Nanobody substitutions against an N-acetylmuramoyl-L-alanine amidase

The target is the N-acetylmuramoyl-L-alanine amidase of Geomicrobium sp. JCM 19055, possibly a single domain of it.

Target sequence: MERGGANVIMTRSNDTFIELVERARIANRANADLFISVHANAFPAASARGAETFYHPNDGPDSRRLATALQNRLVRDTGMNHRRVDPANFSVLRNTNMTASLIELGFVTNAGDASIMRQPGYPARAGEALYQGVLDFYR

Starting nanobody, numbered sequentially along the chain: QVQLVESGGGLVQAGGSLRLSCAASGSIYSILYMGWYRQAPGKQRELVAAISSDGSTYYADSVKGRFTLSRDNAKNTVYLQMNSLKPEDTAVYYCNVYQPDEYWGQGTQVTVSS

Predicted starting complex, target first:
Amino acid sequence: MERGGANVIMTRSNDTFIELVERARIANRANADLFISVHANAFPAASARGAETFYHPNDGPDSRRLATALQNRLVRDTGMNHRRVDPANFSVLRNTNMTASLIELGFVTNAGDASIMRQPGYPARAGEALYQGVLDFYR
Amino acid sequence: QVQLVESGGGLVQAGGSLRLSCAASGSIYSILYMGWYRQAPGKQRELVAAISSDGSTYYADSVKGRFTLSRDNAKNTVYLQMNSLKPEDTAVYYCNVYQPDEYWGQGTQVTVSS
């Protein structure tokens, strides 16, 4: 809903749920090989920072491997701090039936992360990093 | 499928202290943050304090310096130490866990008498 969906954590329960379920339905109908959801994070304490990538705890090991590959490239190629790669029960991950990952690019509420994400060319660098992460996953 | 068990509320005189605890159990994955909200009669629920997975903490201006939030990751438990309590701190305090489904405790009453 908001910038990458992450900014709706406290106020977005209904809207976020509908949007994420619909994204999962679209990917399932398309019979996609991989599903990757991209978001930006937020937290009231401005010190929270870094990129984090999630997979669903009930998925097979390929989802963790995809999340790891995406995270590694994002951190390396954008300069974003590494925060975590972990399981999480996001509805969009729960409702997809293929290998899936969700990426929080960084915290819009952290000055350092926000500065990186505002750089000219950041969307292209982040997109290329994620693409290279997918290539790494398939090697 | 996450259950939150709150404890530690009660009645206390102004200037006193209470410690609230909230233990999360059930289907625990990566908890993104835990925290406390409060709601006084006739008012909206407000965020009091929250702690993220990396230990970053937030405090509302009205409680800074008096309240301290801490977390025991091994027990999936968060504590709110409330010192120098004031009558305006009187409220029902709710534990909140975001994972990313949002879970709430039943609420515990804190009453500060003058």
């Amino acid at each position: 809903m908001e910038r990458g969906g992450a900014n709706v954590i406290m106020t977005r329960s209904n809207d976020t749920f509908i949007e994420l379920v619909e994204r999962a339905r679209i990917a399932n109908r398309a019979n996609a090989d991989l599903f990757i959801s991209v978001h930006a994070n937020a937290f009231p304490a401005a010190s929270a920072r870094g990129a984090e990538t999630f997979y669903h705890p009930n998925d097979g090991p390929d989802s963790r491997r995809l999340a790891t590959a995406l995270q590694n490239r994002l951190v390396r190629d954008t300069g974003m701090n590494h925060r975590r790669v972990d399981p999480a029960n996001f509805s969009v991950l729960r409702n997809t039936n293929m290998t899936a990952s969700l990426i929080e690019l960084g915290f819009v509420t952290n000055a350092g992360d926000a500065s990186i994400m505002r750089q000219p060319g950041y969307p292209a660098r982040a997109g290329e990093a994620l693409y290279q992460g997918v290539l790494d996953f398939y090697r | 499928q996450v259950q939150l068990v709150e404890s530690g509320g009660g009645l206390v005189q102004a200037g006193g202290s209470l410690r609230l605890s909230c233990a999360a159990s059930g289907s625990i994955y990566s908890i993104l943050y835990m925290g406390w909200y409060r709601q006084a009669p006739g008012k909206q629920r407000e965020l009091v304090a929250a702690i993220s997975s990396d230990g970053s903490t937030y405090y509302a201006d009205s409680v800074k310096g008096r309240f301290t939030l801490s977390r025991d990751n091994a027990k999936n438990t968060v504590y709110l130490q409330m010192n120098s309590l004031k009558p305006e701190d009187t409220a029902v305090y709710y534990c909140n866990v975001y994972q990313p489904d949002e879970y709430w405790g039943q609420g515990t009453q804190v009453t500060v008498s003058s």

All structures and binding changes described here are computational predictions, not experimental observations.

Mutant 1. For the binder in complex with the target, P100->E is predicted to reduce affinity sharply. In the starting design, this CDR3 proline rests against target loop residues N89 and F90. With glutamate there, no reliable binding pose emerges. A plausible reason is that a carboxylate is costly to shield from water beside an aromatic ring. The starting design remains the current lead.

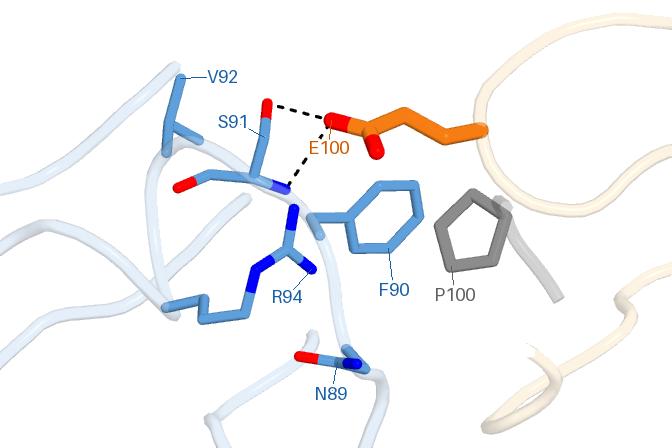
P100->E near target N89, F90 and R94, with the old side chain in gray, the new one in orange and target residues in blue. Only one of the repeated predictions is pictured each time, with dashes for its possible hydrogen bonds; the text follows the consensus of the predictions, so the two can differ.

Mutant 2. With A50->P in CDR2, predicted binding improves relative to the current lead. Proline lies against target F43, as alanine does, but the binder shifts. Binder S30 now packs against target P87, binder L32 reaches target A88, and binder Y33 hydrogen-bonds to target R83. In exchange, binder S30 gives up a hydrogen bond to the P87 backbone, S52 leaves F43, and S53 loses its bond to R83. The rigid, nonpolar ring may seat the binder better around F43. P50 is carried forward.

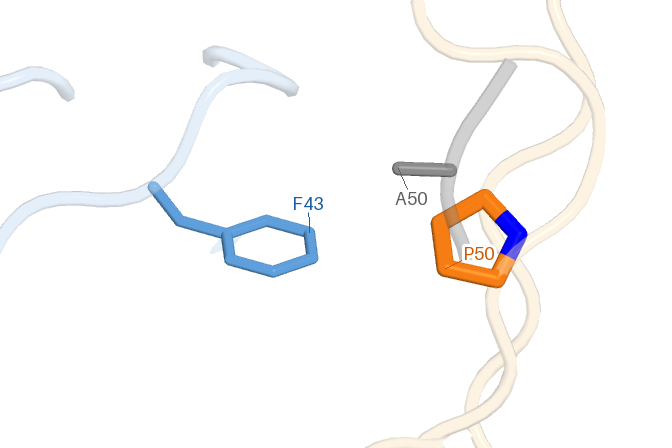
A50->P beside target F43.

Mutant 3. If Y29->F is introduced, binding is expected to be impaired. This CDR1 residue packs against target N89 with or without its hydroxyl. Elsewhere, binder S30 loses its packing on target P87, while binder Y37, Y98 and Q99 gain contacts with target P44, F43 and N41, respectively. These changes do not readily explain the decline, and Y29 stays.

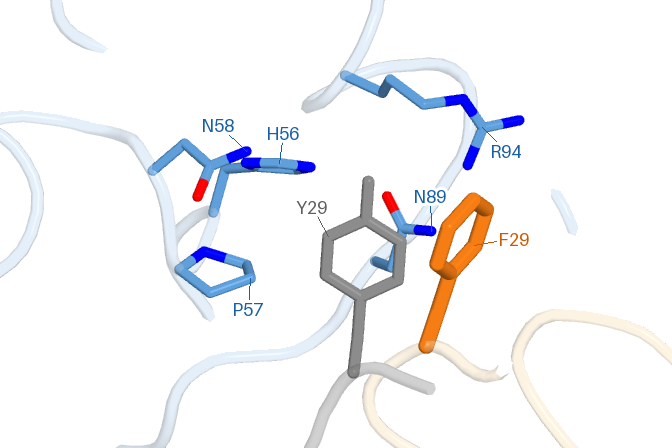
Y29->F among target H56, P57, N58 and N89.

Mutant 4. The Y29->Q/S52->Q/D101->I variant is computed to lower affinity greatly. In the current lead, binder Y29 rests on target N89, S52 in CDR2 hydrogen-bonds to target R84, and D101 in CDR3 grazes target R94. The mutant cannot be placed on the target with confidence. Losing an aromatic ring, crowding a serine's site or removing a charge near an arginine could each contribute. None is kept.

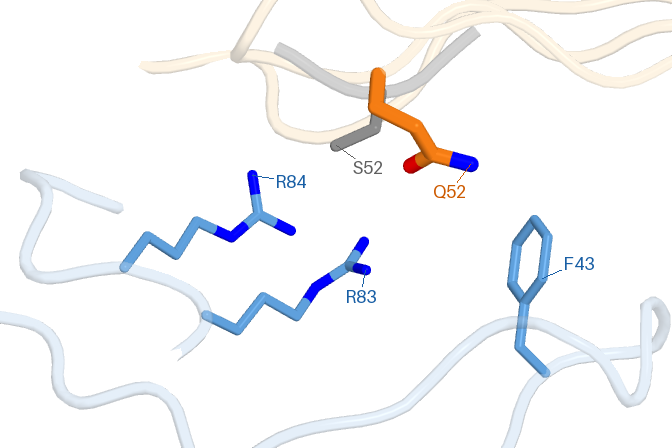
S52->Q laid onto the earlier design's pose, near target F43, R83 and R84.

Mutant 5. For Y29->F/Y33->A/P100->R, the predicted binding is much weaker than that of the current lead. Beforehand, binder Y29 touches target N89, Y33 in CDR1 packs against target F43 and bonds to R83, and P100 lies along target A88, N89 and F90. Afterwards, the model finds no dependable pose. Alanine removes a ring from the F43 patch and arginine brings bulk and charge toward F90, but their effects cannot be separated. The current lead stands.

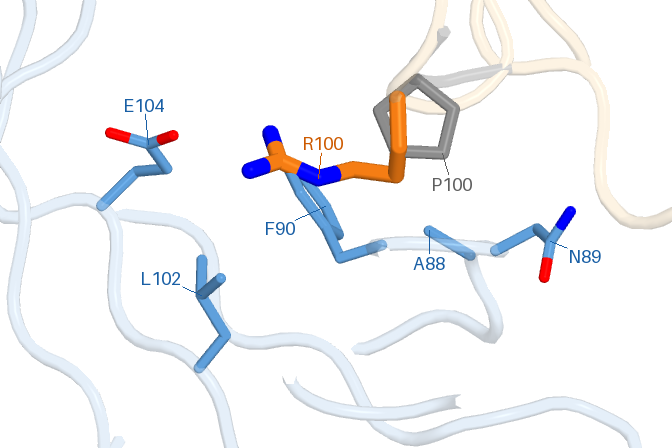
P100->R laid onto the earlier design's pose, near target A88, N89 and F90.

Mutant 6. If Y33->G/S53->R/D54->G is introduced, the forecast is a severe loss of binding. The substitutions remove the side chains behind binder Y33's contacts with target F43 and R83, S53's hydrogen bond to target R84, and D54's salt bridge to R83. The mutant's position on the target is unresolved. Adding a positive charge and deleting a negative one beside the target's arginines is probably unfavorable, though the missing tyrosine may matter as much. All are discarded.

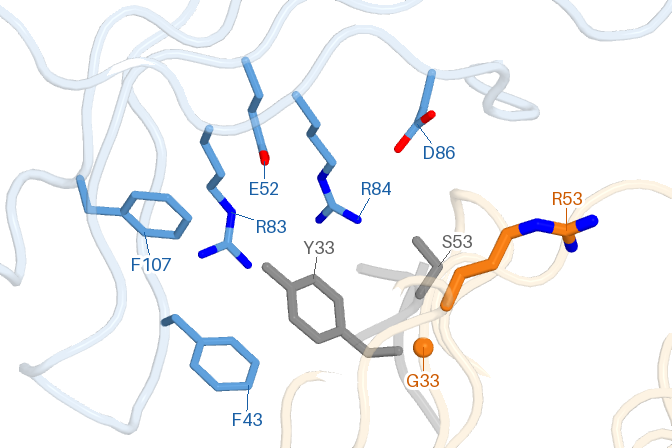
S53->R and Y33->G laid onto the earlier design's pose, near target F43, E52, R83 and R84.

Mutant 7. In complex with the target, the Y29->L/S30->T/P100->G variant is predicted to enhance affinity. Where binder Y29 packs only against target N89, leucine fits among P57, P87, A88 and N89. Binder T30 trades serine's packing on P87 for packing on target D86 and a hydrogen bond to the P87 backbone. Binder G100 only brushes N89 and F90, giving up proline's packing.

The pose also moves. Binder L32 exchanges target A88 for R84, S52 returns to target F43, and S56 bonds to target S47, while binder Y33 loses its bond to target R83 and binder L47 leaves target A45. A closer CDR1 fit may outweigh the losses, but no substitution can be credited alone. This mutant becomes the current lead.

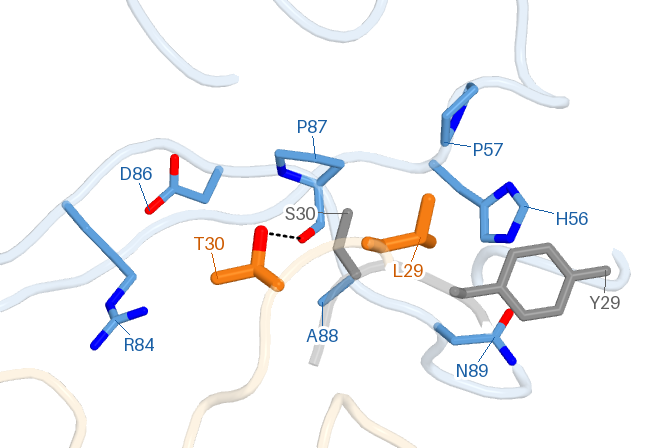
Y29->L and S30->T against target P57, D86, P87, A88 and N89.

Mutant 8. With Y98->E, modelled binding falls far below that of the current lead. This CDR3 tyrosine makes only glancing contact with target F90, yet the glutamate version yields no trustworthy pose. So light a contact does not account for the loss; the ring may instead support the binder's own loop structure. Y98 is retained.

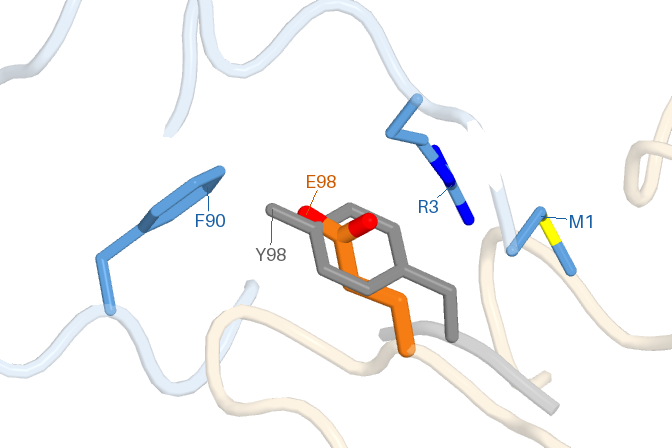
Y98->E with target M1, R3 and F90.

Mutant 9. If Y98->R is introduced, binding is expected to be heavily impaired. Arginine skims target F90, much as tyrosine does. Binder L29 gains target H56 and binder D101 forms a backbone hydrogen bond with target N89, but binder T30, L32 and Y58 lose their packing on target D86, R84 and A45, respectively. Since both charges fare badly, position 98 seems to need an uncharged or aromatic side chain, perhaps for indirect reasons. The current lead is unchanged.

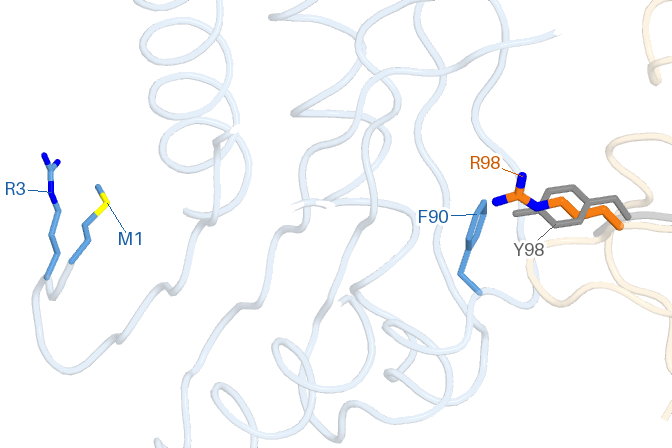
Y98->R with target M1, R3 and F90.

Mutant 10. The Y33->D variant is predicted to cause a large drop in affinity. In the current lead, binder Y33 packs against target F43 and hydrogen-bonds to N41. Aspartate still touches F43 and forms salt bridges with target R83 and R84, but it also comes close to the like-charged target E52. The binder shifts: its T30 and I31 make new hydrogen bonds, but T30 loses its bond to the target P87 backbone and L32 comes off target F54 and R84. Repulsion and lost packing probably outweigh the salt bridges, so Y33 stays.

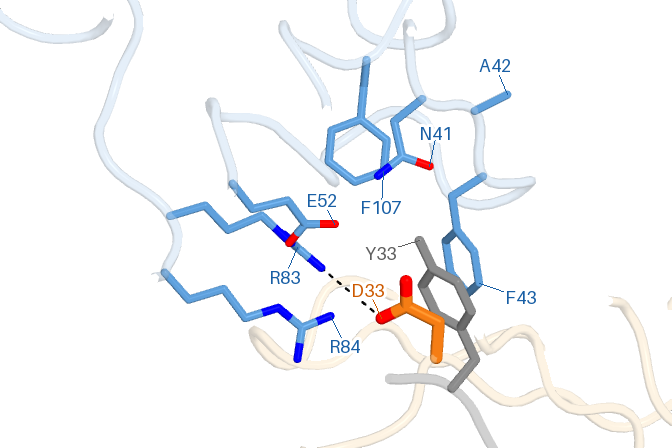
Y33->D among target N41, F43, E52, R83 and R84.

Mutant 11. For S52->D, computed binding is essentially unchanged relative to the current lead. Aspartate keeps serine's contact with target F43 and adds a salt bridge to target R83. That arginine already pairs with binder D54, and the cost of partly burying another carboxylate may cancel the gain. The substitution is not adopted.

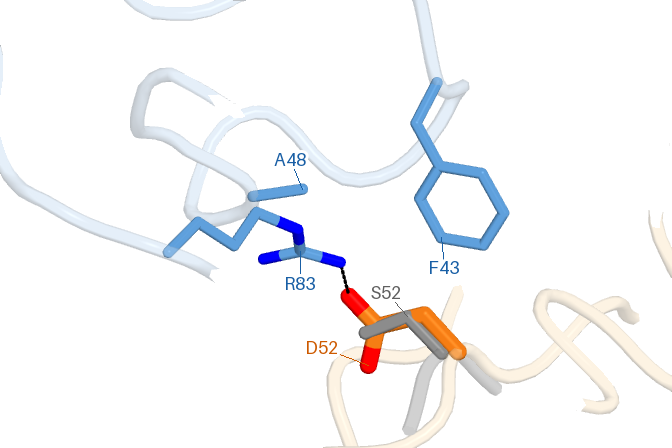
S52->D near target F43, A48 and R83.

Mutant 12. If S56->D is introduced, the prediction is an improvement in binding. This CDR2 serine hydrogen-bonds to target S47 and packs against target A48. Aspartate preserves both interactions, while adding packing on target F43 and a salt bridge to R83. Compared with position 52, this site may offer a better approach to the arginine, or the added packing may make the difference. D56 joins the current lead.

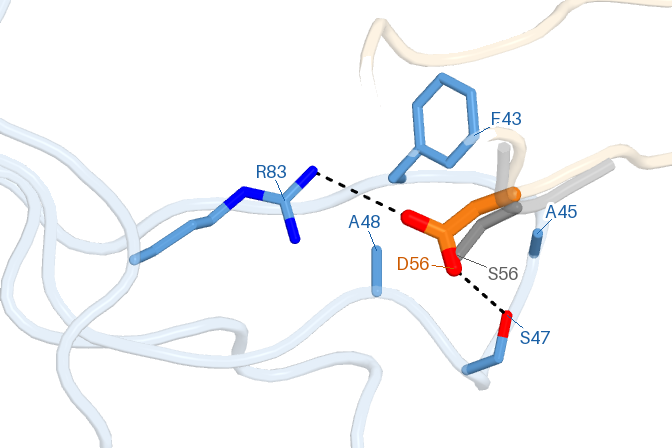
S56->D among target F43, S47, A48 and R83.

Mutant 13. The D54->N variant is predicted to be about neutral for affinity. Binder D54's salt bridge to target R83 gives way to packing against R83 and a hydrogen bond to target R84. The charge here appears dispensable, perhaps because the amide makes substitute contacts and binder D56 also pairs with R83. With no clear gain, D54 stays.

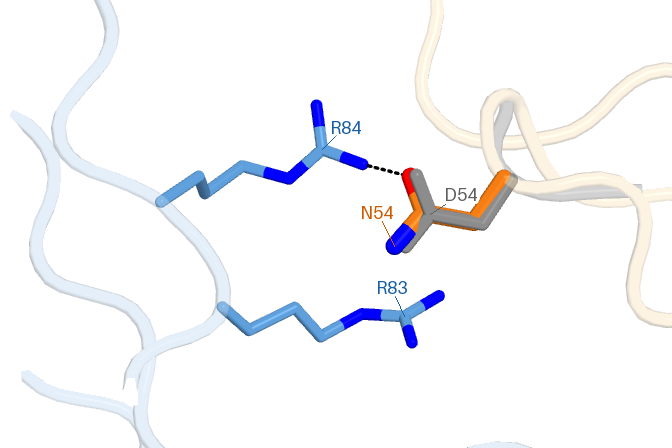
D54->N beside target R83 and R84.

Mutant 14. With L32->T, predicted binding weakens relative to the current lead. This CDR1 leucine spans target F54, R84 and F90, whereas threonine reaches only F54. The shorter, more polar side chain probably underfills the space between the target's aromatic rings. L32 is kept.

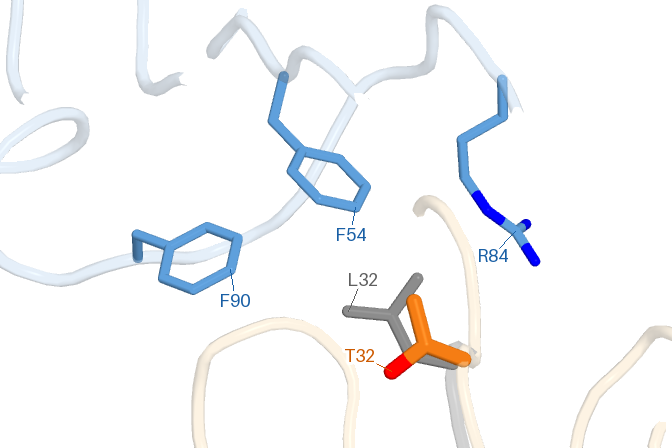
L32->T facing target F54, R84 and F90.

Mutant 15. If Y33->N/S52->G/D56->G is introduced, binding is expected to deteriorate greatly. All of these binder residues pack against target F43 in the current lead, and D56 also engages target S47, A48 and R83. The mutant settles into no credible pose. Stripping away so much of the surface around F43 is a likely cause, though the individual contributions are unknown. None is carried forward.

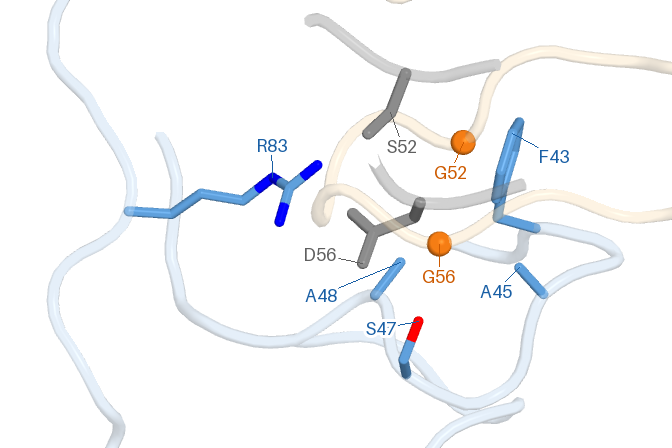
D56->G and S52->G laid onto the earlier design's pose, near target F43, S47, A48 and R83.

Mutant 16. The S53->T/D54->G/T57->Y variant, all within CDR2, is computed to reduce affinity. Binder T53 keeps serine's hydrogen bond to target R84. G54 loses the salt bridge to target R83 and merely grazes R84, while Y57 adds only a faint touch of target F43 to threonine's marginal contact with A45. Binder P50 and Y58 also lose their packing on target P44 and A45. Unlike asparagine, glycine offers little in place of the salt bridge, but the lost packing could equally be responsible. The current lead holds.

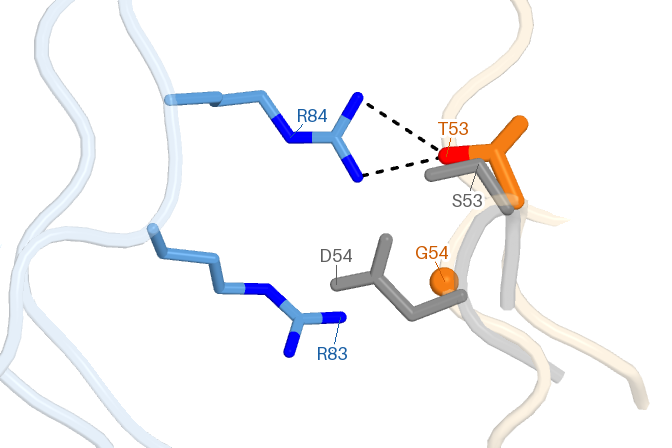
D54->G and S53->T beside target R83 and R84.

Mutant 17. For L32->R, modelled binding is far weaker than that of the current lead. Arginine still packs against target F54 and forms salt bridges with target E52 and E104, but it loses leucine's contacts with R84 and F90. Those bridges apparently do not repay burying a charge near target R84. Together with the threonine result, this suggests a need for nonpolar bulk, and L32 stays.

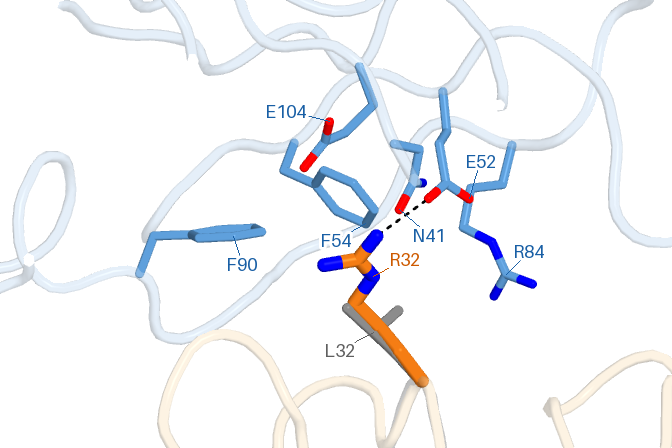
L32->R among target E52, F54, R84, F90 and E104.

The best design overall is mutant 12, which carries Y29->L/S30->T/A50->P/S56->D/P100->G. It has a confidently modelled interface and is predicted to bind far better than the starting nanobody.

Final sequence: QVQLVESGGGLVQAGGSLRLSCAASGSILTILYMGWYRQAPGKQRELVAPISSDGDTYYADSVKGRFTLSRDNAKNTVYLQMNSLKPEDTAVYYCNVYQGDEYWGQGTQVTVSS

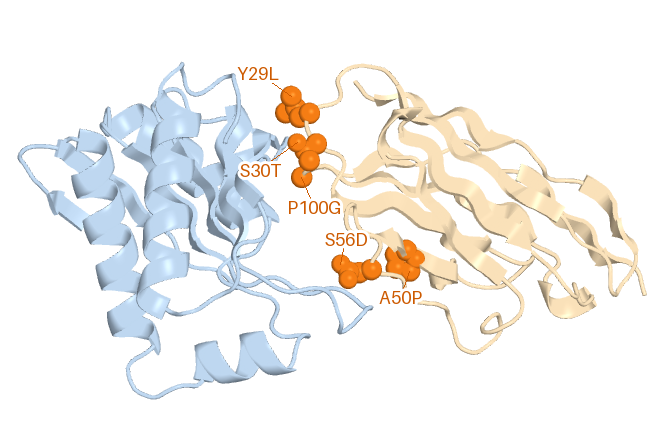
The whole final complex, with the target in pale blue, the binder in pale orange and side chains that differ from the start as orange spheres.

The predictions favor a binder that closely covers the target loop around F43 and P44. Binder Y33, P50, S52 and D56 surround F43, with L47, P50 and Y58 against P44. The preferred choices are tyrosine at 33, proline at 50 and a small residue at 52. Facing target R83 and R84, they favor short polar side chains: aspartate at 56, aspartate or asparagine at 54, and a hydrogen-bonding serine at 53.

On the neighboring surface, the models favor leucine at binder position 32, against target F54, R84 and F90. L29 and T30 fit along target P57 and D86 to N89, although their benefit is seen only as a set with G100. In CDR3, Y98 is worth retaining despite its light contact, while Q99 and D101 engage target N89, and D101 also pairs with R94.

The predictions argue against charges at binder positions 32, 33, 98 and 100, a shorter polar residue at 32, and removing several side chains around target F43 at once. A new salt bridge is not enough by itself: the charge that is predicted to help here preserves the existing hydrogen bond and extends the packing.